# Mutating a minibinder against a Streptomyces DUF2171 protein

The target was a DUF2171 domain-containing protein from Streptomyces: MTHGEPTGPAAFAPERGSFAVDGRDGRVGRVMGHVGPSVQLRPPGGGTEWDCPLELLKVAQPADVLRARLSEVNWEGQLPR

The starting binder had 74 residues: SKRRKLKILVFEIIKILYPNLSEEKLKIFKKEMEKMSEEDIKEFAKYLIEEMRKKGKIKAAKIKEKMLKEIISQ

Computed backbone of the complex, before any changes:
């Protein structure tokens, strides 16, 4: 099995709730949805969502995913109850 | 094995940093870690030790860093 190859007929098309990497700058974000030809990403440490063209998205490696999940836990722990 | 010792170390640090992490989230972390090479786990342990320092857990970070170095040297 190759990394980044989806089980469906399309190329890499990350599902909502998964993590992906913006190939332009290496930012890791959680996929919030598709916005036209782009995917909206949420930064795991907080901040403004951003759009990344689908063709520039890269598969998040397991280490990227773990770091991002921990960043989300850290961010959530800082929020008021 | 070195990989196994590294995984144990990582989960020890995770429990220190996130003592209230749910068992469900721990299971997800374990699944993702099984996909990682020994080198990736080593680098992740270094990342977590730095997170300990950022949260002011300096003594614990020194202990875990020593353990990491001992594992690597084997």
């Amino acid at each position: 099995m190759t990394h980044g190859e989806p089980t469906g007929p399309a190329a890499f098309a990350p599902e909502r709730g998964s993590f992906a990497v913006d190939g332009r700058d290496g930012r890791v974000g959680r996929v919030m949805g598709h916005v036209g030809p782009s995917v909206q990403l949420r930064p795991p440490g907080g901040g403004t969502e951003w759009d990344c063209p689908l063709e520039l998205l890269k598969v998040a490696q397991p280490a990227d995913v773990l770091r991002a999940r921990l960043s989300e836990v850290n961010w959530e722990g800082q929020l008021p109850r | 094995s070195k990989r196994r010792k590294l995984k144990i170390l990582v989960f020890e640090i995770i429990k220190i940093l996130y003592p209230n992490l749910s068992e469900e989230k721990l299971k997800i972390f374990k699944k993702e870690m099984e996909k990682m090479s020994e080198e990736d786990i080593k680098e992740f342990a270094k990342y977590l030790i730095e997170e300990m320092r950022k949260k002011g857990k300096i003594k614990a970070a020194k202990i875990k860093e020593k353990m990491l170095k001992e594992i690597i040297s084997q």

The site was a helical stretch of the target, where nonpolar Pro62, Ala63, Val65, Leu66, Leu70 and Val73 lay alongside Arg67, Arg69 and Asn74. The binder faced it mainly with helices 2 and 3 and nearby loops.

All structures and binding effects here were computed, not measured. Each variant was made from, and compared with, the best design so far, called the baseline. Mutations always refer to the binder.

## Phe44Met

Predicted binding improved under Phe44Met, which became the baseline. In helix 3, phenylalanine had touched target Leu66, Arg67 and Leu70. Methionine traded Leu70 for Ala63, and its flexible, nonpolar chain may have fitted this patch better than a rigid ring.

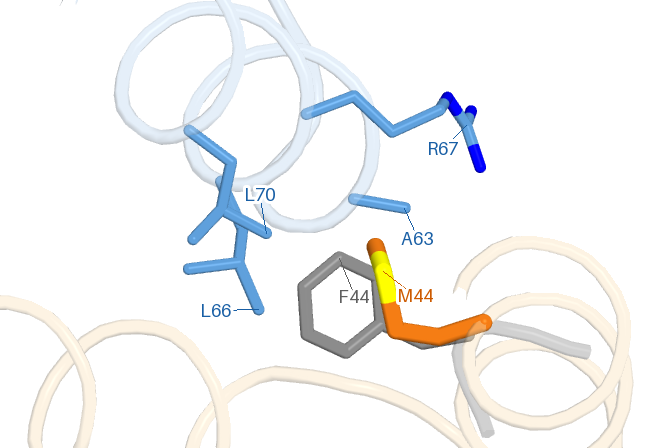
Phe44Met beside target Ala63, Leu66, Arg67 and Leu70, with the old side chain gray, the new one orange and target residues blue. The close-ups each come from a single predicted structure, whose polar contacts are dashed; the text follows the consensus of the predictions, so the two can differ.

## Lys46Tyr

With Lys46Tyr, modelled binding held about steady. Neither side chain made lasting contact with the target from this helix 3 position, and the lysine stayed.

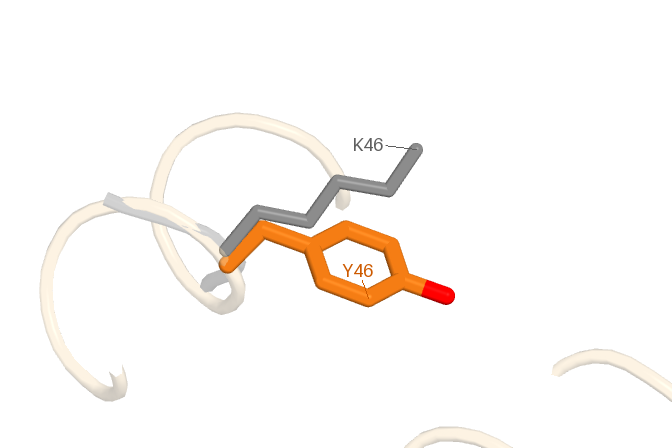
Lys46Tyr, with no target residue close enough to draw.

## Glu32Tyr + Asp40Glu + Tyr47His

The predicted effect of Glu32Tyr + Asp40Glu + Tyr47His was weaker binding. In helix 2, Tyr32 kept target Val65 and added Pro62. In helix 3, Glu40 reached target Ala63, while His47 stayed against target Arg67. These contacts did not explain the decline.

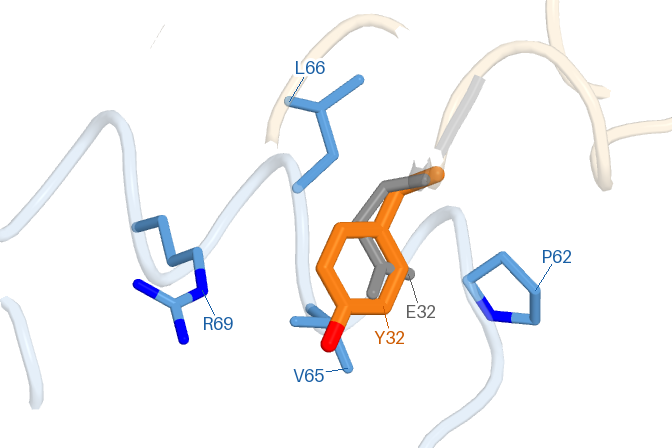
Glu32Tyr with target Pro62, Val65, Leu66 and Arg69.

## Tyr18Phe + Glu32Leu + Ile63Glu

Tyr18Phe + Glu32Leu + Ile63Glu appeared favorable to computed binding, and all three were carried forward. Loop residue 18 shed its hydroxyl but still touched target Leu70, Val73 and Asn74. Where Glu32 had met only target Val65, leucine also covered Pro62 and Leu66. Binder position 63, in helix 4, had no steady contact either way.

Elsewhere, binder Met36 gained target Leu66 and binder Leu48 gained target Leu70, while Met44 lost target Ala63. Replacing a charge with leucine over a nonpolar patch plausibly helped, but no mutation was tested alone.

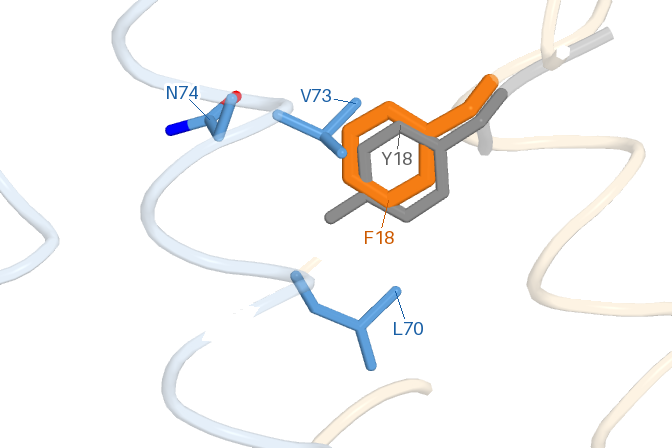
Tyr18Phe with target Leu70, Val73 and Asn74.

## Phe18Tyr + Leu21Phe + Phe29His

Predicted binding was impaired under Phe18Tyr + Leu21Phe + Phe29His. In the loop, Tyr18 hydrogen-bonded to target Asn74, and Phe21 added target Leu70 to its Val73 contact. In helix 2, however, His29 kept target Leu66 but gave up Arg69 and Leu70. Binder Lys25 also lost its salt bridge to target Glu76, and Met36 left target Leu66. The losses may have outweighed the gains.

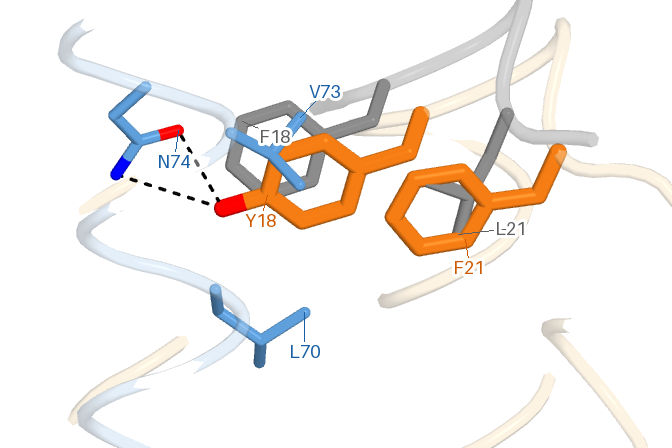
Phe18Tyr and Leu21Phe with target Leu70, Val73 and Asn74.

## Lys35Asn + Lys55Arg

With Lys35Asn + Lys55Arg, modelled binding deteriorated. Residue 35 in helix 2 still rested on target Pro62, and residue 55 in helix 3 still hydrogen-bonded to target Asn74, leaving the cause unclear.

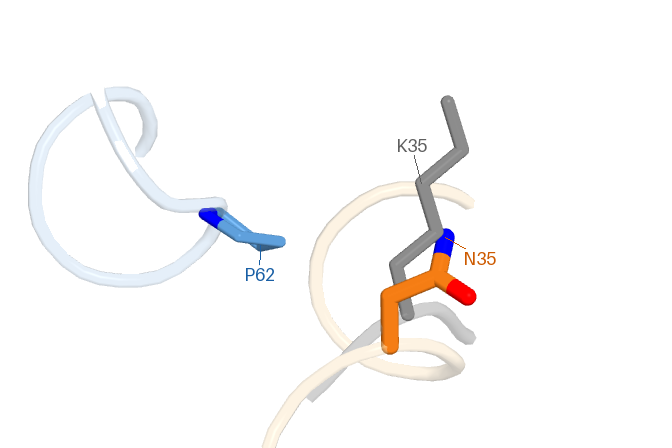
Lys35Asn beside target Pro62.

## Phe18Met

The expected effect of Phe18Met was weaker binding. Methionine retained target Leu70 and Val73 but lost Asn74, suggesting that a broad ring spanned this end of the site better than a slender chain.

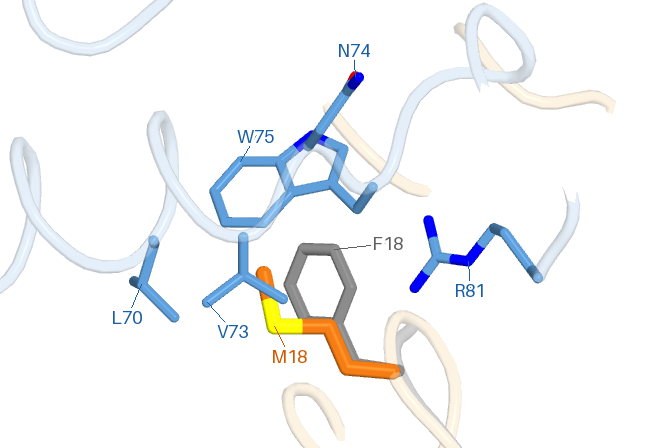
Phe18Met with target Leu70, Val73, Asn74, Trp75 and Arg81.

## Ile28Trp + Phe29Gly + Met44Gln

Ile28Trp + Phe29Gly + Met44Gln looked highly unfavorable to predicted binding. Trp28, in helix 2, stayed on target Arg69. Gln44 kept target Leu66 and exchanged packing against Arg67 for a hydrogen bond. Gly29 merely grazed target Leu66, losing Arg69 and Leu70. Removing that ring probably left a hollow, though the other mutations may have contributed.

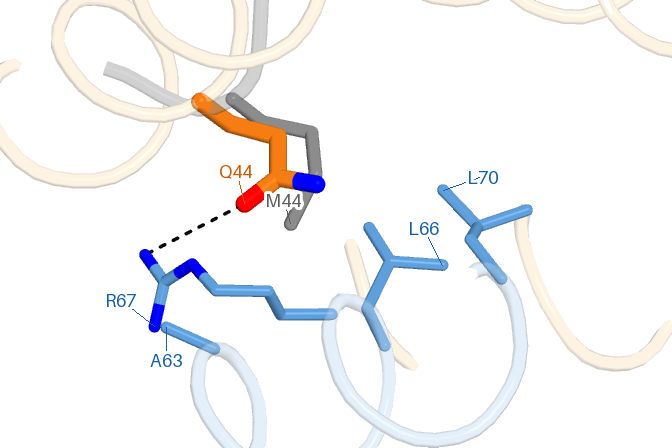
Met44Gln with target Ala63, Leu66, Arg67 and Leu70.

## Ile28Glu + Leu32Asp

Computed binding was severely impaired under Ile28Glu + Leu32Asp. Both acids formed salt bridges with target Arg69, but Asp32 kept only Val65 of the target patch that leucine had covered. Burying a charge against nonpolar surface is costly, which may explain the result.

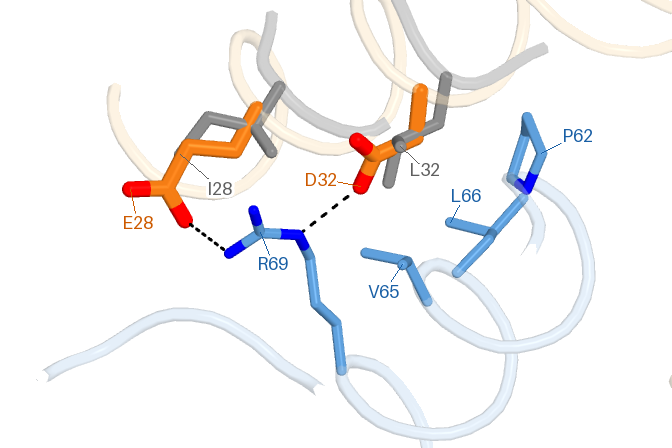
Leu32Asp and Ile28Glu with target Pro62, Val65, Leu66 and Arg69.

## Lys35Ile + Met36Gln + Asp40Asn

With Lys35Ile + Met36Gln + Asp40Asn, predicted binding deteriorated sharply. The original residues had together covered target Pro62, Ala63 and Leu66, with loop residue Met36 touching each. The variant could not be placed reliably on the target, so its contacts were unknown. Making position 36 polar was one possible cause.

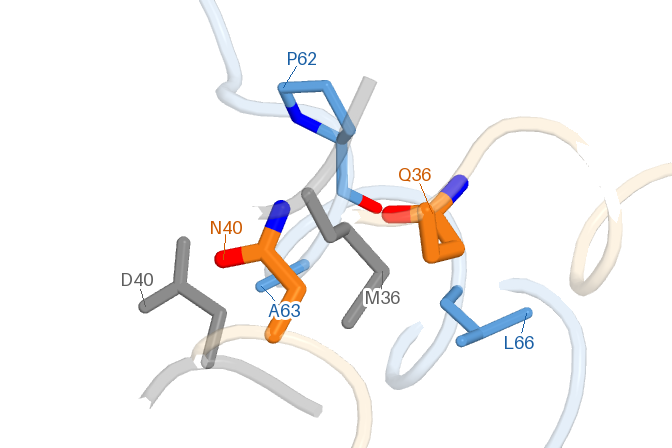
Met36Gln and Asp40Asn with target Pro62, Ala63 and Leu66.

## Ile28Val + Phe29Trp

The expected effect of Ile28Val + Phe29Trp was much weaker binding. Val28 still touched target Arg69, and Trp29 added target Val73 to phenylalanine's contacts. The larger ring may have crowded the interface, but the contacts alone offered no explanation.

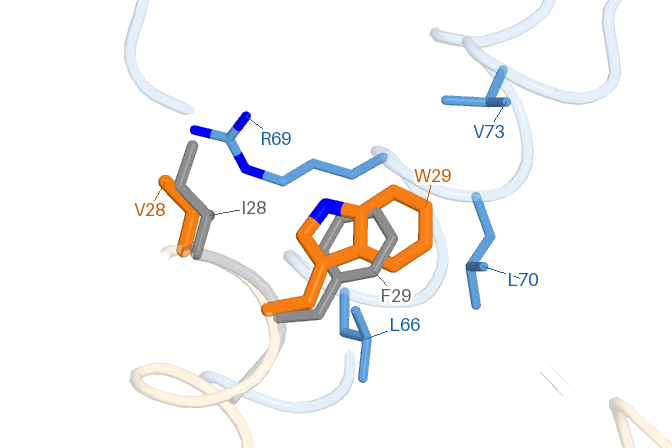
Phe29Trp and Ile28Val with target Leu66, Arg69, Leu70 and Val73.

## Leu48Phe

Leu48Phe seemed strongly unfavorable to modelled binding. Leucine in helix 3 had nestled against target Leu70, whereas the variant yielded no trustworthy arrangement of the complex. The space was perhaps too tight for a ring.

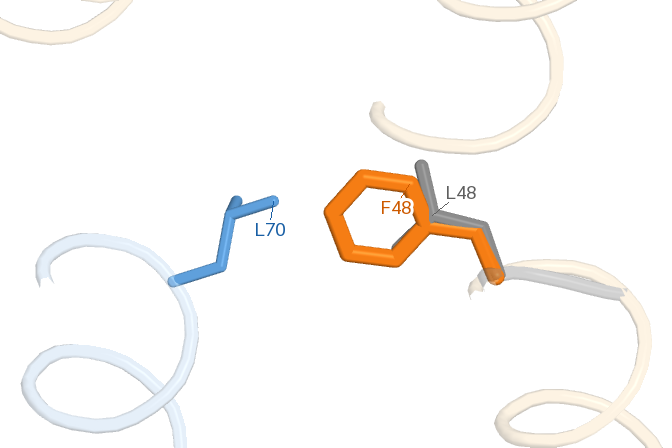
Leu48Phe near target Leu70, with the variant overlaid on the baseline's pose.

## Met36Trp

Predicted binding was greatly impaired under Met36Trp. Methionine had lain across target Pro62, Ala63 and Leu66, where bulky tryptophan may not have fitted. The variant's placement was too uncertain to confirm this.

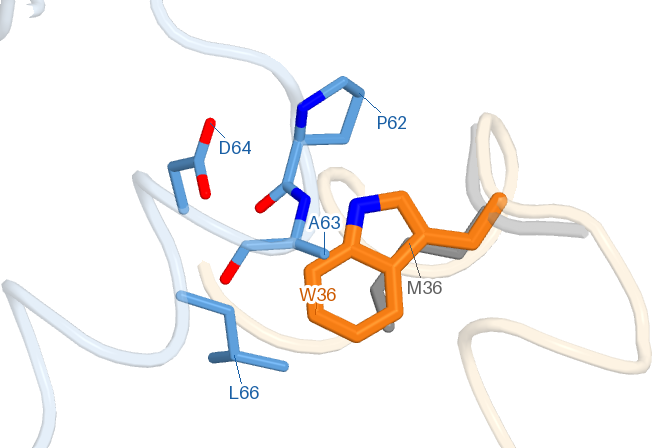
Met36Trp overlaid on the baseline's pose, near target Pro62, Ala63, Asp64 and Leu66.

## Phe18Leu + Met33Tyr + Met44Ile

With Phe18Leu + Met33Tyr + Met44Ile, computed binding fell far below the baseline. Leu18 lost target Leu70, Tyr33 in helix 2 gave up a faint touch on target Leu66, and Ile44 kept methionine's contacts. Binder Leu32 and Leu48 also lost target Pro62 and Leu70, respectively, suggesting that packing had loosened across the site.

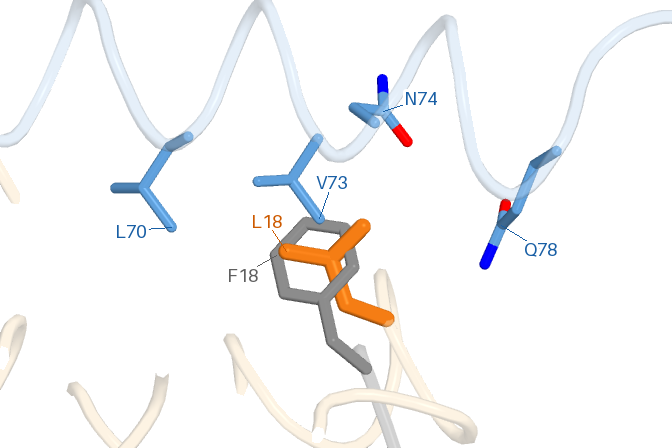
Phe18Leu with target Leu70, Val73, Asn74 and Gln78.

## Lys25Thr + Ile28Glu

The predicted effect of Lys25Thr + Ile28Glu was stronger binding, and the pair joined the baseline. In helix 2, Thr25 only brushed target Arg69, giving up lysine's contact with target Val73 and salt bridge to Glu76. Glu28 kept isoleucine's packing on target Arg69 and added a salt bridge to it.

That charge pairing may have helped, although neither mutation was isolated. The result also pointed to aspartate as the likelier problem in Ile28Glu + Leu32Asp.

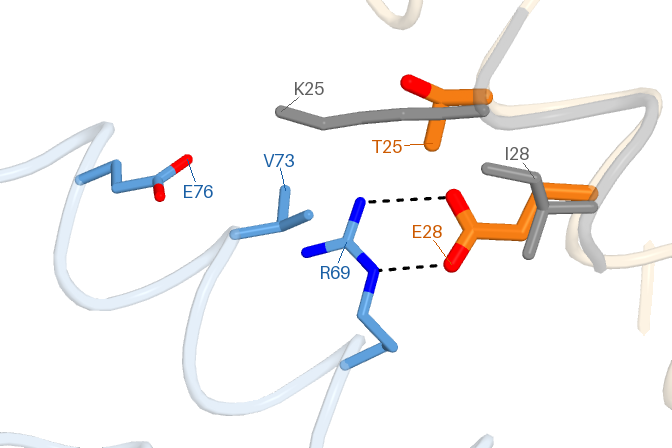
Ile28Glu and Lys25Thr with target Arg69, Val73 and Glu76.

## Leu21Ile + Leu48Phe

Leu21Ile + Leu48Phe appeared very unfavorable to predicted binding. The leucines had touched target Val73 and Leu70, respectively, and no dependable complex emerged for their replacements. This echoed Leu48Phe alone, so it said little about Ile21.

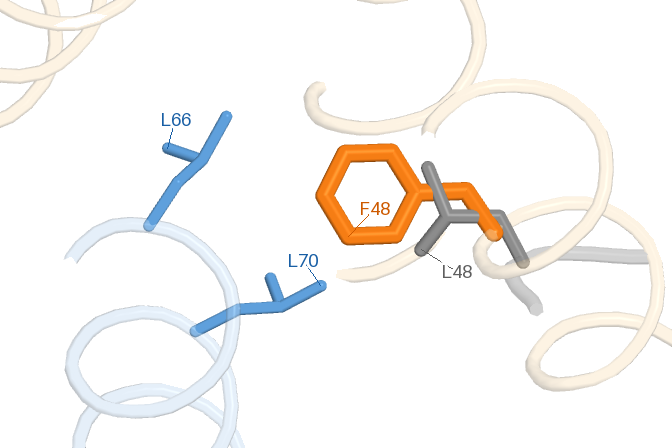
Leu48Phe with target Leu66 and Leu70.

## Arg3Glu + Ile58His

Modelled binding was essentially preserved under Arg3Glu + Ile58His, and the baseline stood. These positions, in helices 1 and 4, had no persistent target contact before or after.

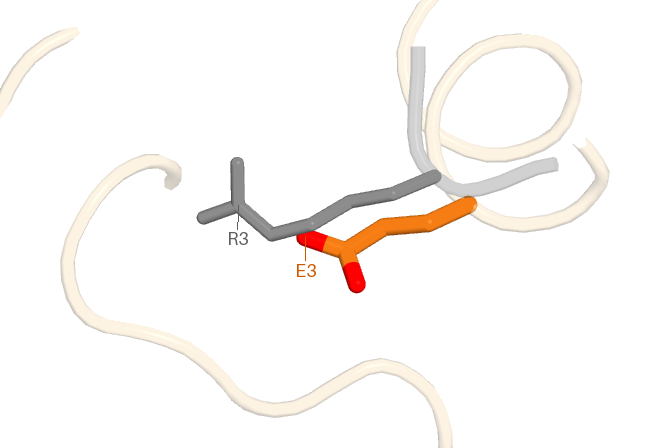
Arg3Glu, with no target residue within drawing range.

## The final design and what the target wants

The best design carried Tyr18Phe + Lys25Thr + Ile28Glu + Glu32Leu + Phe44Met + Ile63Glu: SKRRKLKILVFEIIKILFPNLSEETLKEFKKLMEKMSEEDIKEMAKYLIEEMRKKGKIKAAKEKEKMLKEIISQ

It was predicted to bind far better than the starting design, with a confidently modelled interface.

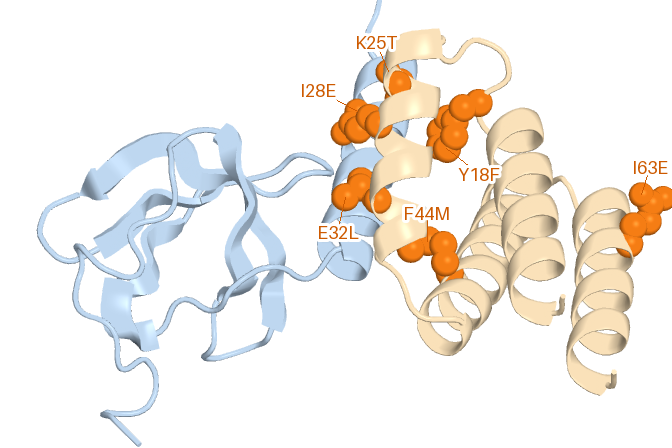
The final complex, with the target pale blue, the binder pale orange and side chains that differ from the start as orange spheres.

The predictions favored closely fitted nonpolar side chains around target Leu66 and Leu70. On the binder, that meant phenylalanine at 18 and 29, leucine at 32 and 48, and flexible methionine at 36 and 44. Single mutations supported the choices at 18, 36, 44 and 48, while the case for 29 and 32 rested on combined changes.

Around that core, the favored design paired an acid at 28 with target Arg69, alongside a small threonine at 25. It also kept binder Lys35 against target Pro62, Tyr47 against target Arg67, and Lys55 hydrogen-bonded to target Asn74.

The predictions disfavored bulky rings at binder positions 36 and 48 and the loss of the ring at 18, along with variants that replaced Phe29 or put an acid back at 32. Extra hydrogen bonds and salt bridges did not rescue variants that gave up core packing, so the pattern favored fitting the nonpolar surface first and pairing charges at its edge.